The target was an exosome protein from a Thorarchaeota archaeon.

Target sequence: MTAPLRETNMSYFARVEARAYSRATEIVERVNAAVLNVFPEELRSKVQMTSTRTEGYNQIPIVVIAATTEDKPSSETTADYLLRTLSSTDRETLLSTIRQRLDDRCVLFIRLDKQAAYLGRLQLATESDVISIQLHIRQYPRCIQEKAITFIQERLAAAEG

Starting minibinder: QKKIKIKSLDDLDNFLLLAQASGGFVPKNVDVDSLEEFVKKYNLKNSFMSKDIKDTIKKLKKQ

A model of the two together, with the target as the first chain:
């Protein structure tokens, strides 16, 4: 059976990426924990985590900590968890700033406060020490900006109620 | 020595993250025109990244 598809009905979160840097003066395990707190507790054992030692600018040693979901169920669950767990004020901020955060590949960029995440609170960042989140939106047959904006608006509205 | 160019939101996000993690060091080989052009194109001057963008531009133009 092949059903005809509507473009808005085919939008979904296909991938979630969370990324943070651990400075040499930080405890890497705490940054790992902060990044994992972006993901629902039931998914944390399945998230693909990487830690990579590298050098930042001026050869300063850093660790890049990244976590991803790459399947639709996990990515949808994680994205909706994130949107639901943010405060109403933060969801309002996202709603009013979608266009600034959405790139030409339908990737939505969100920055969370890294220290708040370590403490178990998901909050939009107001300072530069952040966890960078990418919510990848899949649309058939391709990314259409206005459709992605409508999809995000619908998911933010759903998270409110 | 190659110039760092900012041509996408991902480029900008990575650049700002690295600058913060690098103790606030901003490399001198950044193509400031590409950064400013991208910021203008995406109206990011008054955005969720605006403080980091302003601080970075200030450092790059210092002296």

All structures and outcomes here are model predictions, and none was tested experimentally.

The first design was L16→M, at a leucine in the binder's first helix that only grazed target R111. When the swap was modeled, the complex was essentially unaffected. Methionine grazed the same arginine, suggesting that this position contributed little to the interface. The starting sequence remained the baseline.

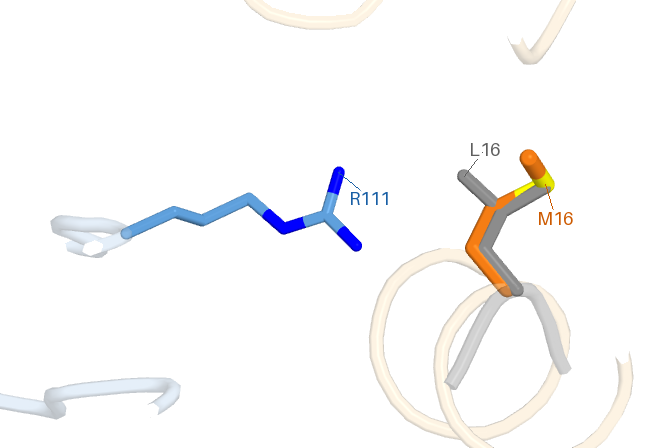
L16→M beside target R111, with the old side chain in gray, the new one in orange and target residues in blue. These views use one predicted model apiece and draw its polar contacts as dashes; some don't hold up in repeat predictions, and the text doesn't count them.

Next came A21→L/F48→L. Binder A21 had rested against target Y21, and F48, in a binder loop, against target Q100, R101 and R111. For target binding, the pair was predicted to be severely detrimental. The model found no reliable placement for the binder, so there were no new contacts to read. Crowding at 21 or loss of the ring at 48 could have been responsible.

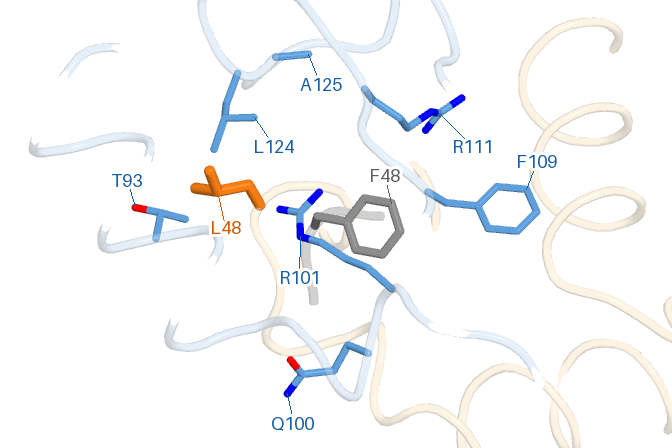
F48→L among target residues including Q100, R101, F109 and R111.

L9→Q/N14→W changed two residues in the first helix. L9 had lain against target R101, D103 and F109, while N14 had just brushed target R19. Against the baseline, this was predicted to be a poorer binder. Glutamine kept only F109, and tryptophan reached target R19 and V64. A polar amide may have suited the surface around F109 less well than leucine, though the bulky tryptophan could also have been at fault.

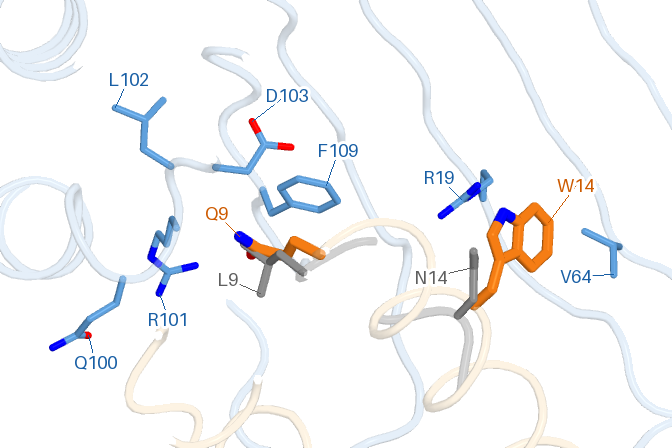
L9→Q/N14→W with nearby target residues including R19, V64, R101, D103 and F109.

In Q20→V/F25→A, the helix residue Q20 had touched target S128 and D129, and the loop residue F25 had touched target Y57 and N58. With both swaps, binding was expected to increase, and this design became the baseline. Valine kept S128, and alanine still reached Y57 and N58. Binder D10 gained a salt bridge to target R19, binder S22 a backbone hydrogen bond to target N58, and binder F48 a contact with target F109. Smaller side chains may have let the binder settle closer, but neither swap could be credited alone.

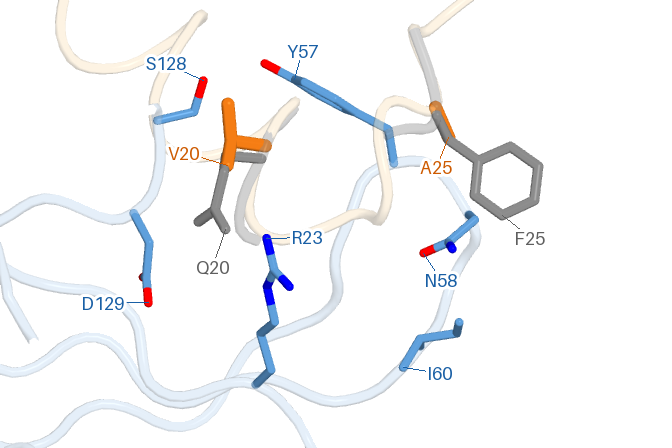
Q20→V/F25→A near target Y57, N58, S128 and D129.

P27→D/N46→Y altered two loop residues: P27 had sat against target Y57, and N46 at the fringe of target Q100. When it was modeled, the complex was strongly destabilized. Neither new residue held a lasting contact, the binder shifted, and its F15 and A19 also came away from Y57. Proline's rigid, nonpolar ring may have shaped the binder around that tyrosine, although an effect of Y46 could not be excluded.

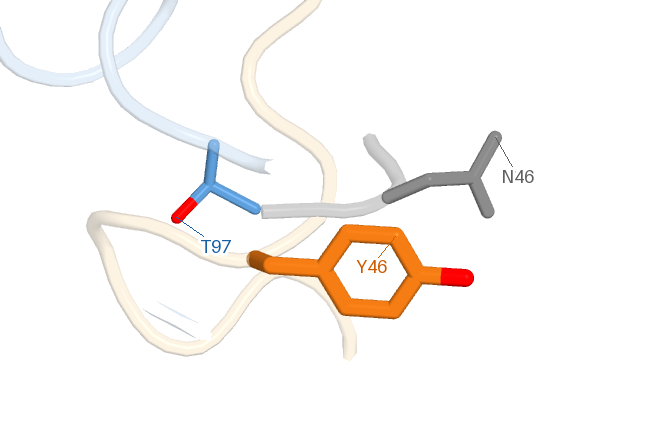
N46→Y near target T97, with the baseline binder superimposed on this design's pose.

A21→E/P27→R replaced the alanine facing target Y21 and the proline facing target Y57. Its predicted effect on binding was highly detrimental. E21 kept Y21 and formed salt bridges with target R23 and K114, but also lay close to the like charges of target E26 and D129. R27 found no stable partner, and binder F15, L18 and A19 all lost Y57. Both designs lacking P27 had now loosened the cluster around Y57, which pointed to a structural role for the proline.

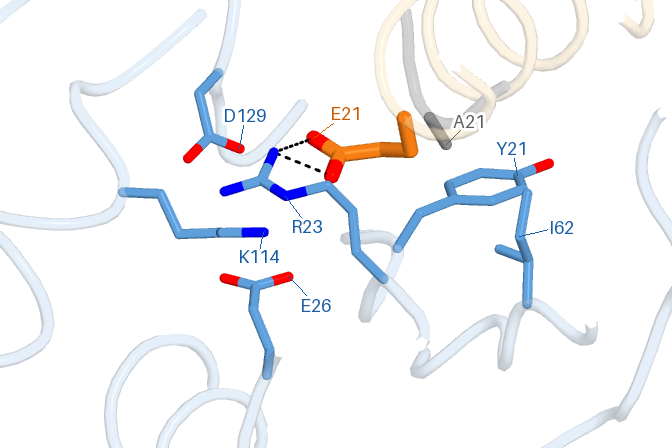
A21→E with target Y21, R23, E26, I62, K114 and D129.

D52→G was a single swap in the third helix, where the aspartate had formed a salt bridge with target R111 and a hydrogen bond with target S128. It was predicted to bind less well than the baseline. Glycine made only glancing contact with S128. The lost charge pair was the likely cause, perhaps compounded by glycine's tendency to loosen helices.

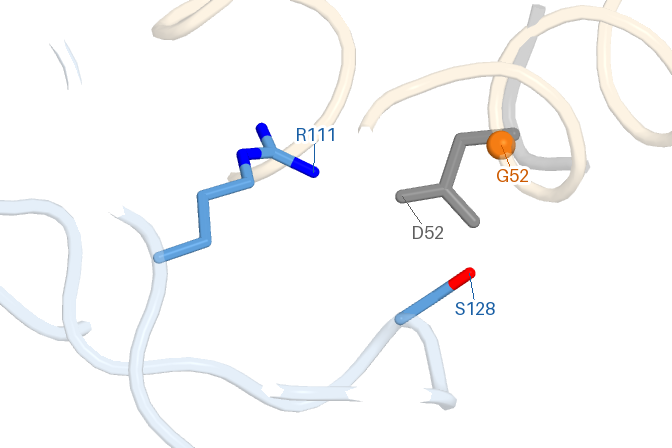
D52→G beside target R111 and S128.

A19→V changed a first-helix alanine that had touched target Y57. Binding was expected to rise relative to the baseline, and the swap was carried forward. Valine touched the same tyrosine and added no new partner. Its two extra methyl groups probably covered the ring more fully, a gain in fit at an existing contact.

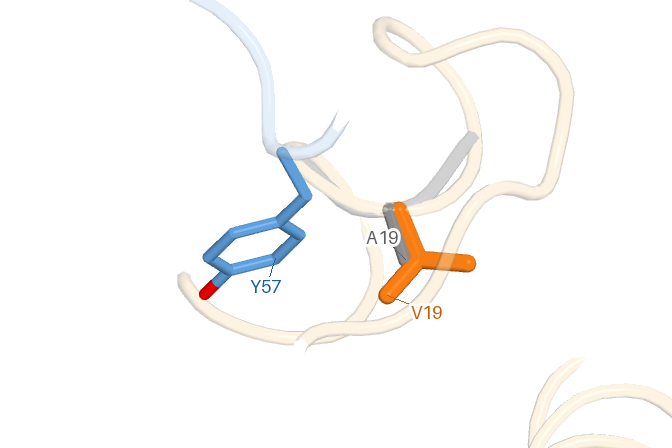
A19→V beside target Y57.

L9→M/N46→H revisited the leucine on target R101, D103 and F109 and the asparagine skimming target Q100. In the model, the complex was about as stable as before, and the baseline stayed. Methionine kept D103 and F109 but lost R101, while histidine remained marginal at Q100. A flexible hydrophobic side chain seemed acceptable at 9, even without the R101 contact.

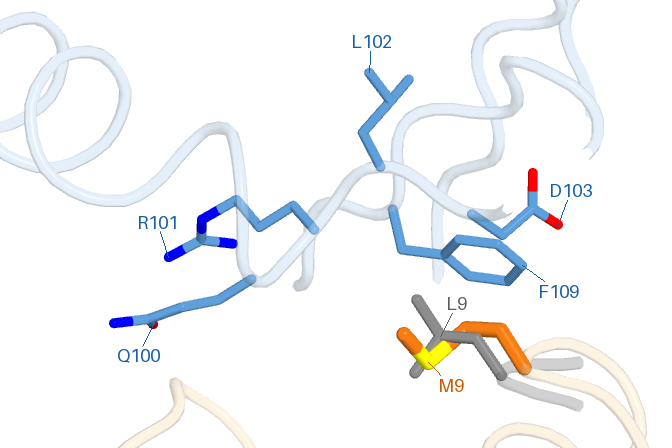
L9→M near target R101, D103 and F109.

D52→Q returned to the aspartate that had paired with target R111 and hydrogen-bonded to target S128. For binding, it was predicted to be detrimental. Glutamine still hydrogen-bonded to R111, but the salt bridge and the bond to S128 were gone. Together with the glycine result, this suggested that position 52 needed a short, negatively charged side chain, for which a neutral amide was no substitute.

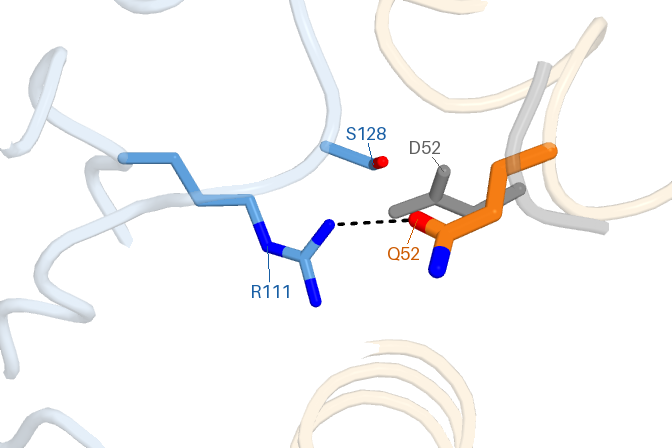
D52→Q beside target R111 and S128.

F15→L replaced a first-helix phenylalanine that had leaned on target Y57. The binder's predicted affinity was about level with the baseline, and the swap was not kept. Leucine also reached Y57, so hydrophobic contact there apparently did not require an aromatic ring.

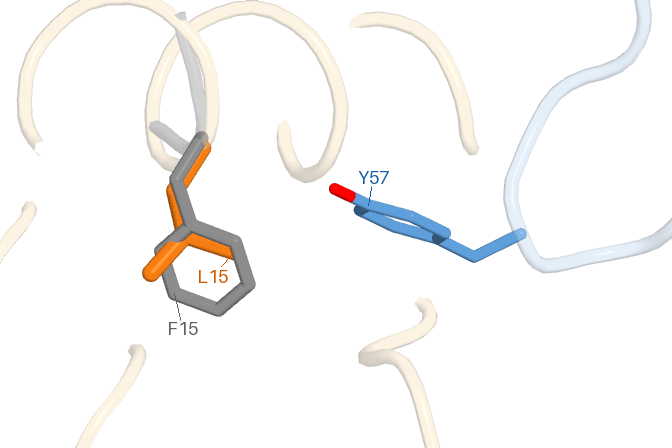
F15→L beside target Y57.

A25→H/N46→T involved two loop residues. A25 had contacted target Y57 and N58, and N46 had lightly touched target Q100. Binding was expected to fall sharply. Histidine made no persistent contact, threonine only brushed target Q115, and binder F48 lost target Q100. Size alone was an unlikely explanation, since the larger phenylalanine had once fitted at 25. Histidine's polarity, or threonine's effect on its own loop, may have mattered.

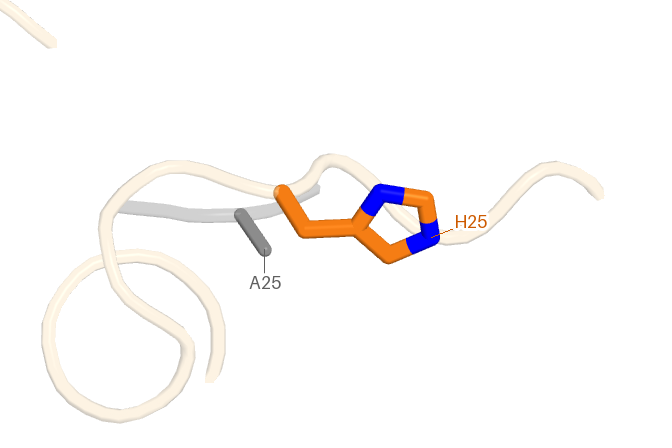
A25→H, with the baseline binder superimposed on this design's pose and no target residue near enough to draw.

L9→I/V20→I put isoleucine at two first-helix positions. L9 had contacted target R101, D103 and F109, and V20 target S128. Modeling showed a destabilized complex. I9 lost R101 and I20 kept S128, while binder L17 lost target S132 and binder F48 lost target Q100. Methionine at 9 had given up R101 with no evident penalty, so the cause more plausibly lay in isoleucine's branched shape at 9 or its added bulk at 20.

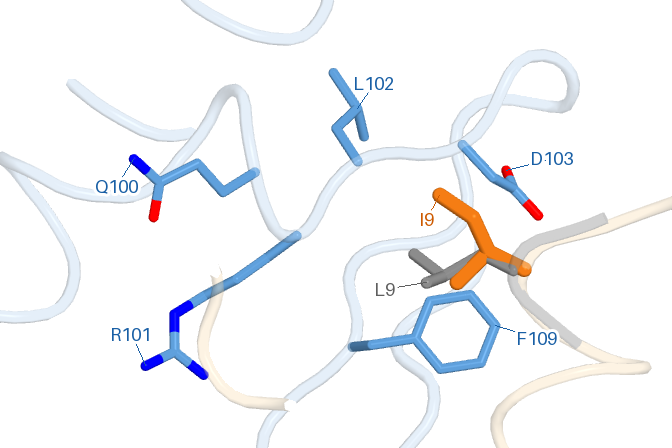
L9→I near target R101, D103 and F109.

In Y42→K/F48→Y, the second-helix residue Y42 had had no regular partner on the target, whereas F48 had contacted target Q100, R101, F109 and R111. The pair was predicted to be beneficial for binding and became the baseline. K42 touched Q100 and hydrogen-bonded to the backbone of target R99 and L102. Y48 kept all of phenylalanine's partners except F109. Backbone hydrogen bonds also appeared from binder N43 and N46 to Q100, and from binder D13 to R111. Lysine's amine probably suited the exposed carbonyls at the end of this short target helix, though the two swaps were not tested separately.

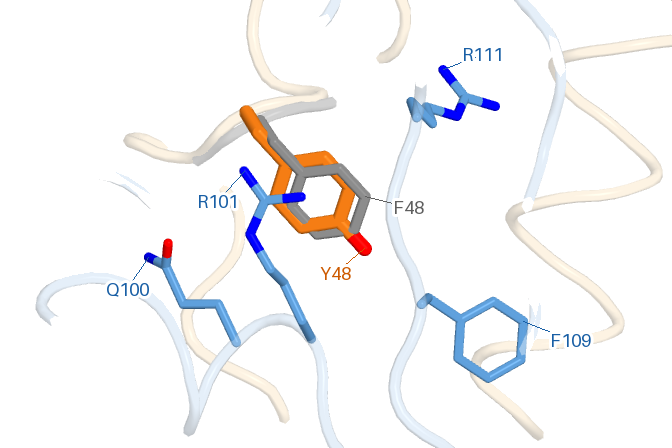
F48→Y with target Q100, R101, F109 and R111.

V20→E/Y48→E introduced two acids, where V20 had touched target S128 and Y48 target Q100, R101 and R111. This was predicted to be a weaker binder than the baseline. E20 hydrogen-bonded to the backbone of target D129 and V130, but sat near the negative charge of D129. E48 formed a salt bridge with R101 and lost the other two partners, and binder D13 lost its bonds to R111. The new polar contacts apparently could not offset the missing ring, the charge repulsion, or both.

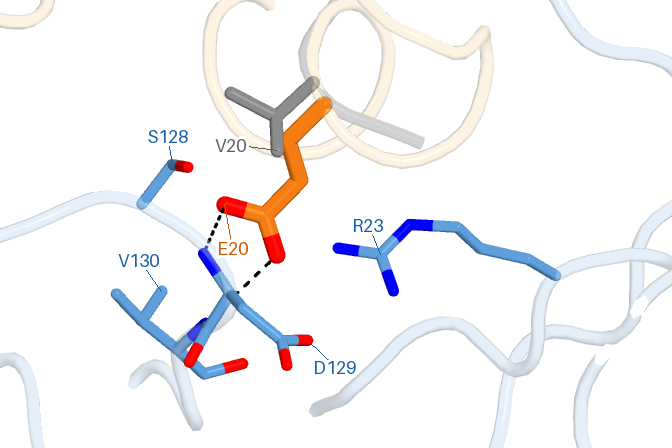
V20→E with target R23, S128, D129 and V130.

Next was D13→M/L44→K. In the first helix, D13 had formed salt bridges with target R19 and R111, hydrogen-bonded to target S132 and touched target F109. The loop residue L44 had rested on target Q100. Binding was expected to drop steeply. Methionine touched F109 and R111 with none of those polar bonds. K44 lost Q100, as did the backbones of binder N43 and N46. Removing an acid from between two arginines was probably costly, and the loop's release may have added to it.

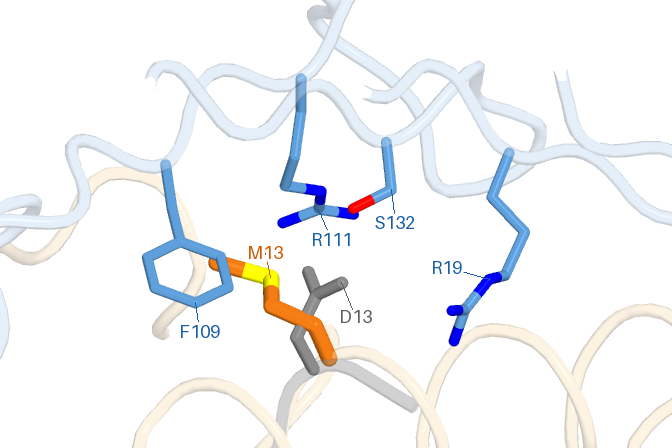
D13→M among target R19, F109, R111 and S132.

D13→P/V20→H changed the same aspartate, which had linked target R19, R111 and S132, along with the valine on target S128. The modeled complex was greatly destabilized. Proline touched only target F109, histidine reached target S128 and D129, and binder L17 lost S132. The missing carboxylate again seemed the likeliest cause, and proline may also have distorted the helix.

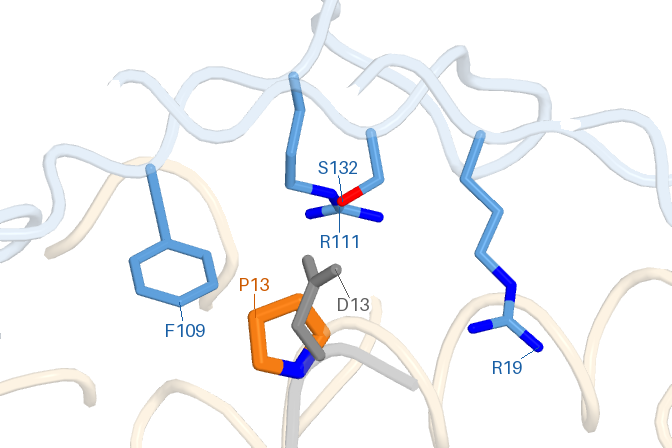
D13→P among target R19, F109, R111 and S132.

L17→F/A21→I enlarged two residues a helical turn apart. Both had touched target Y21, and L17 had also touched target S132. The predicted effect on binding was strongly detrimental. F17 kept Y21 and traded S132 for target A20 and V130, while I21 spread onto target R23 and I62. These extra partners may have reflected crowding against the target's sheet. Every enlargement of binder A21 had been predicted to fare much worse, though always alongside another swap.

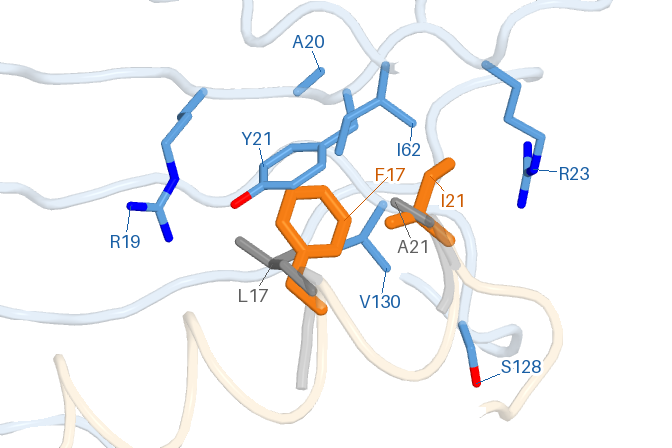
L17→F/A21→I near target residues including A20, Y21, R23, I62 and V130.

F15→M was another swap of the phenylalanine on target Y57. Predicted binding was roughly unchanged, and the baseline stood. Methionine kept the Y57 contact, although binder I4 lost its own. As with leucine, a nonaromatic hydrophobic side chain appeared sufficient.

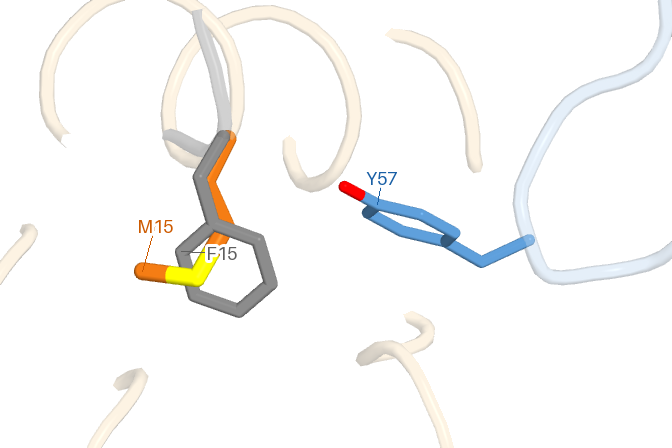
F15→M beside target Y57.

The best design overall carried A19→V/Q20→V/F25→A/Y42→K/F48→Y. It was predicted to bind far better than the starting sequence, with a confidently modeled interface.

Final sequence: QKKIKIKSLDDLDNFLLLVVASGGAVPKNVDVDSLEEFVKKKNLKNSYMSKDIKDTIKKLKKQ

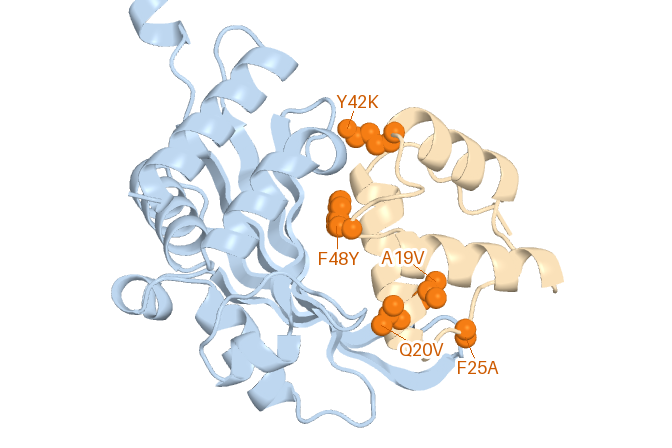
The whole final complex, with the target in pale blue, the binder in pale orange and the side chains that differ from the start as orange spheres.

The predictions favored a binder that met the target's R19 and R111 with acids and covered its Y21 and Y57 with hydrophobic side chains. Binder D13 paired with both arginines, supported by D10 at R19 and D52 at R111. Around Y57, they favored valine over alanine at binder position 19, along with L18, A25 and P27, while 15 accepted phenylalanine, leucine or methionine. Against Y21, they favored leucine at 17 and a small alanine at 21, with a compact valine at 20 beside target S128. Along the target's stretch from R99 to D103, they favored lysine at 42, leucine at 44, an aromatic ring at 48, and leucine or methionine at 9.

The modeled results argued against removing the charge at 13 or 52, replacing P27, enlarging A21, or adding acids near target D129. Only the preferences at 15, 19 and 52 rested on single swaps, and the others were less certain.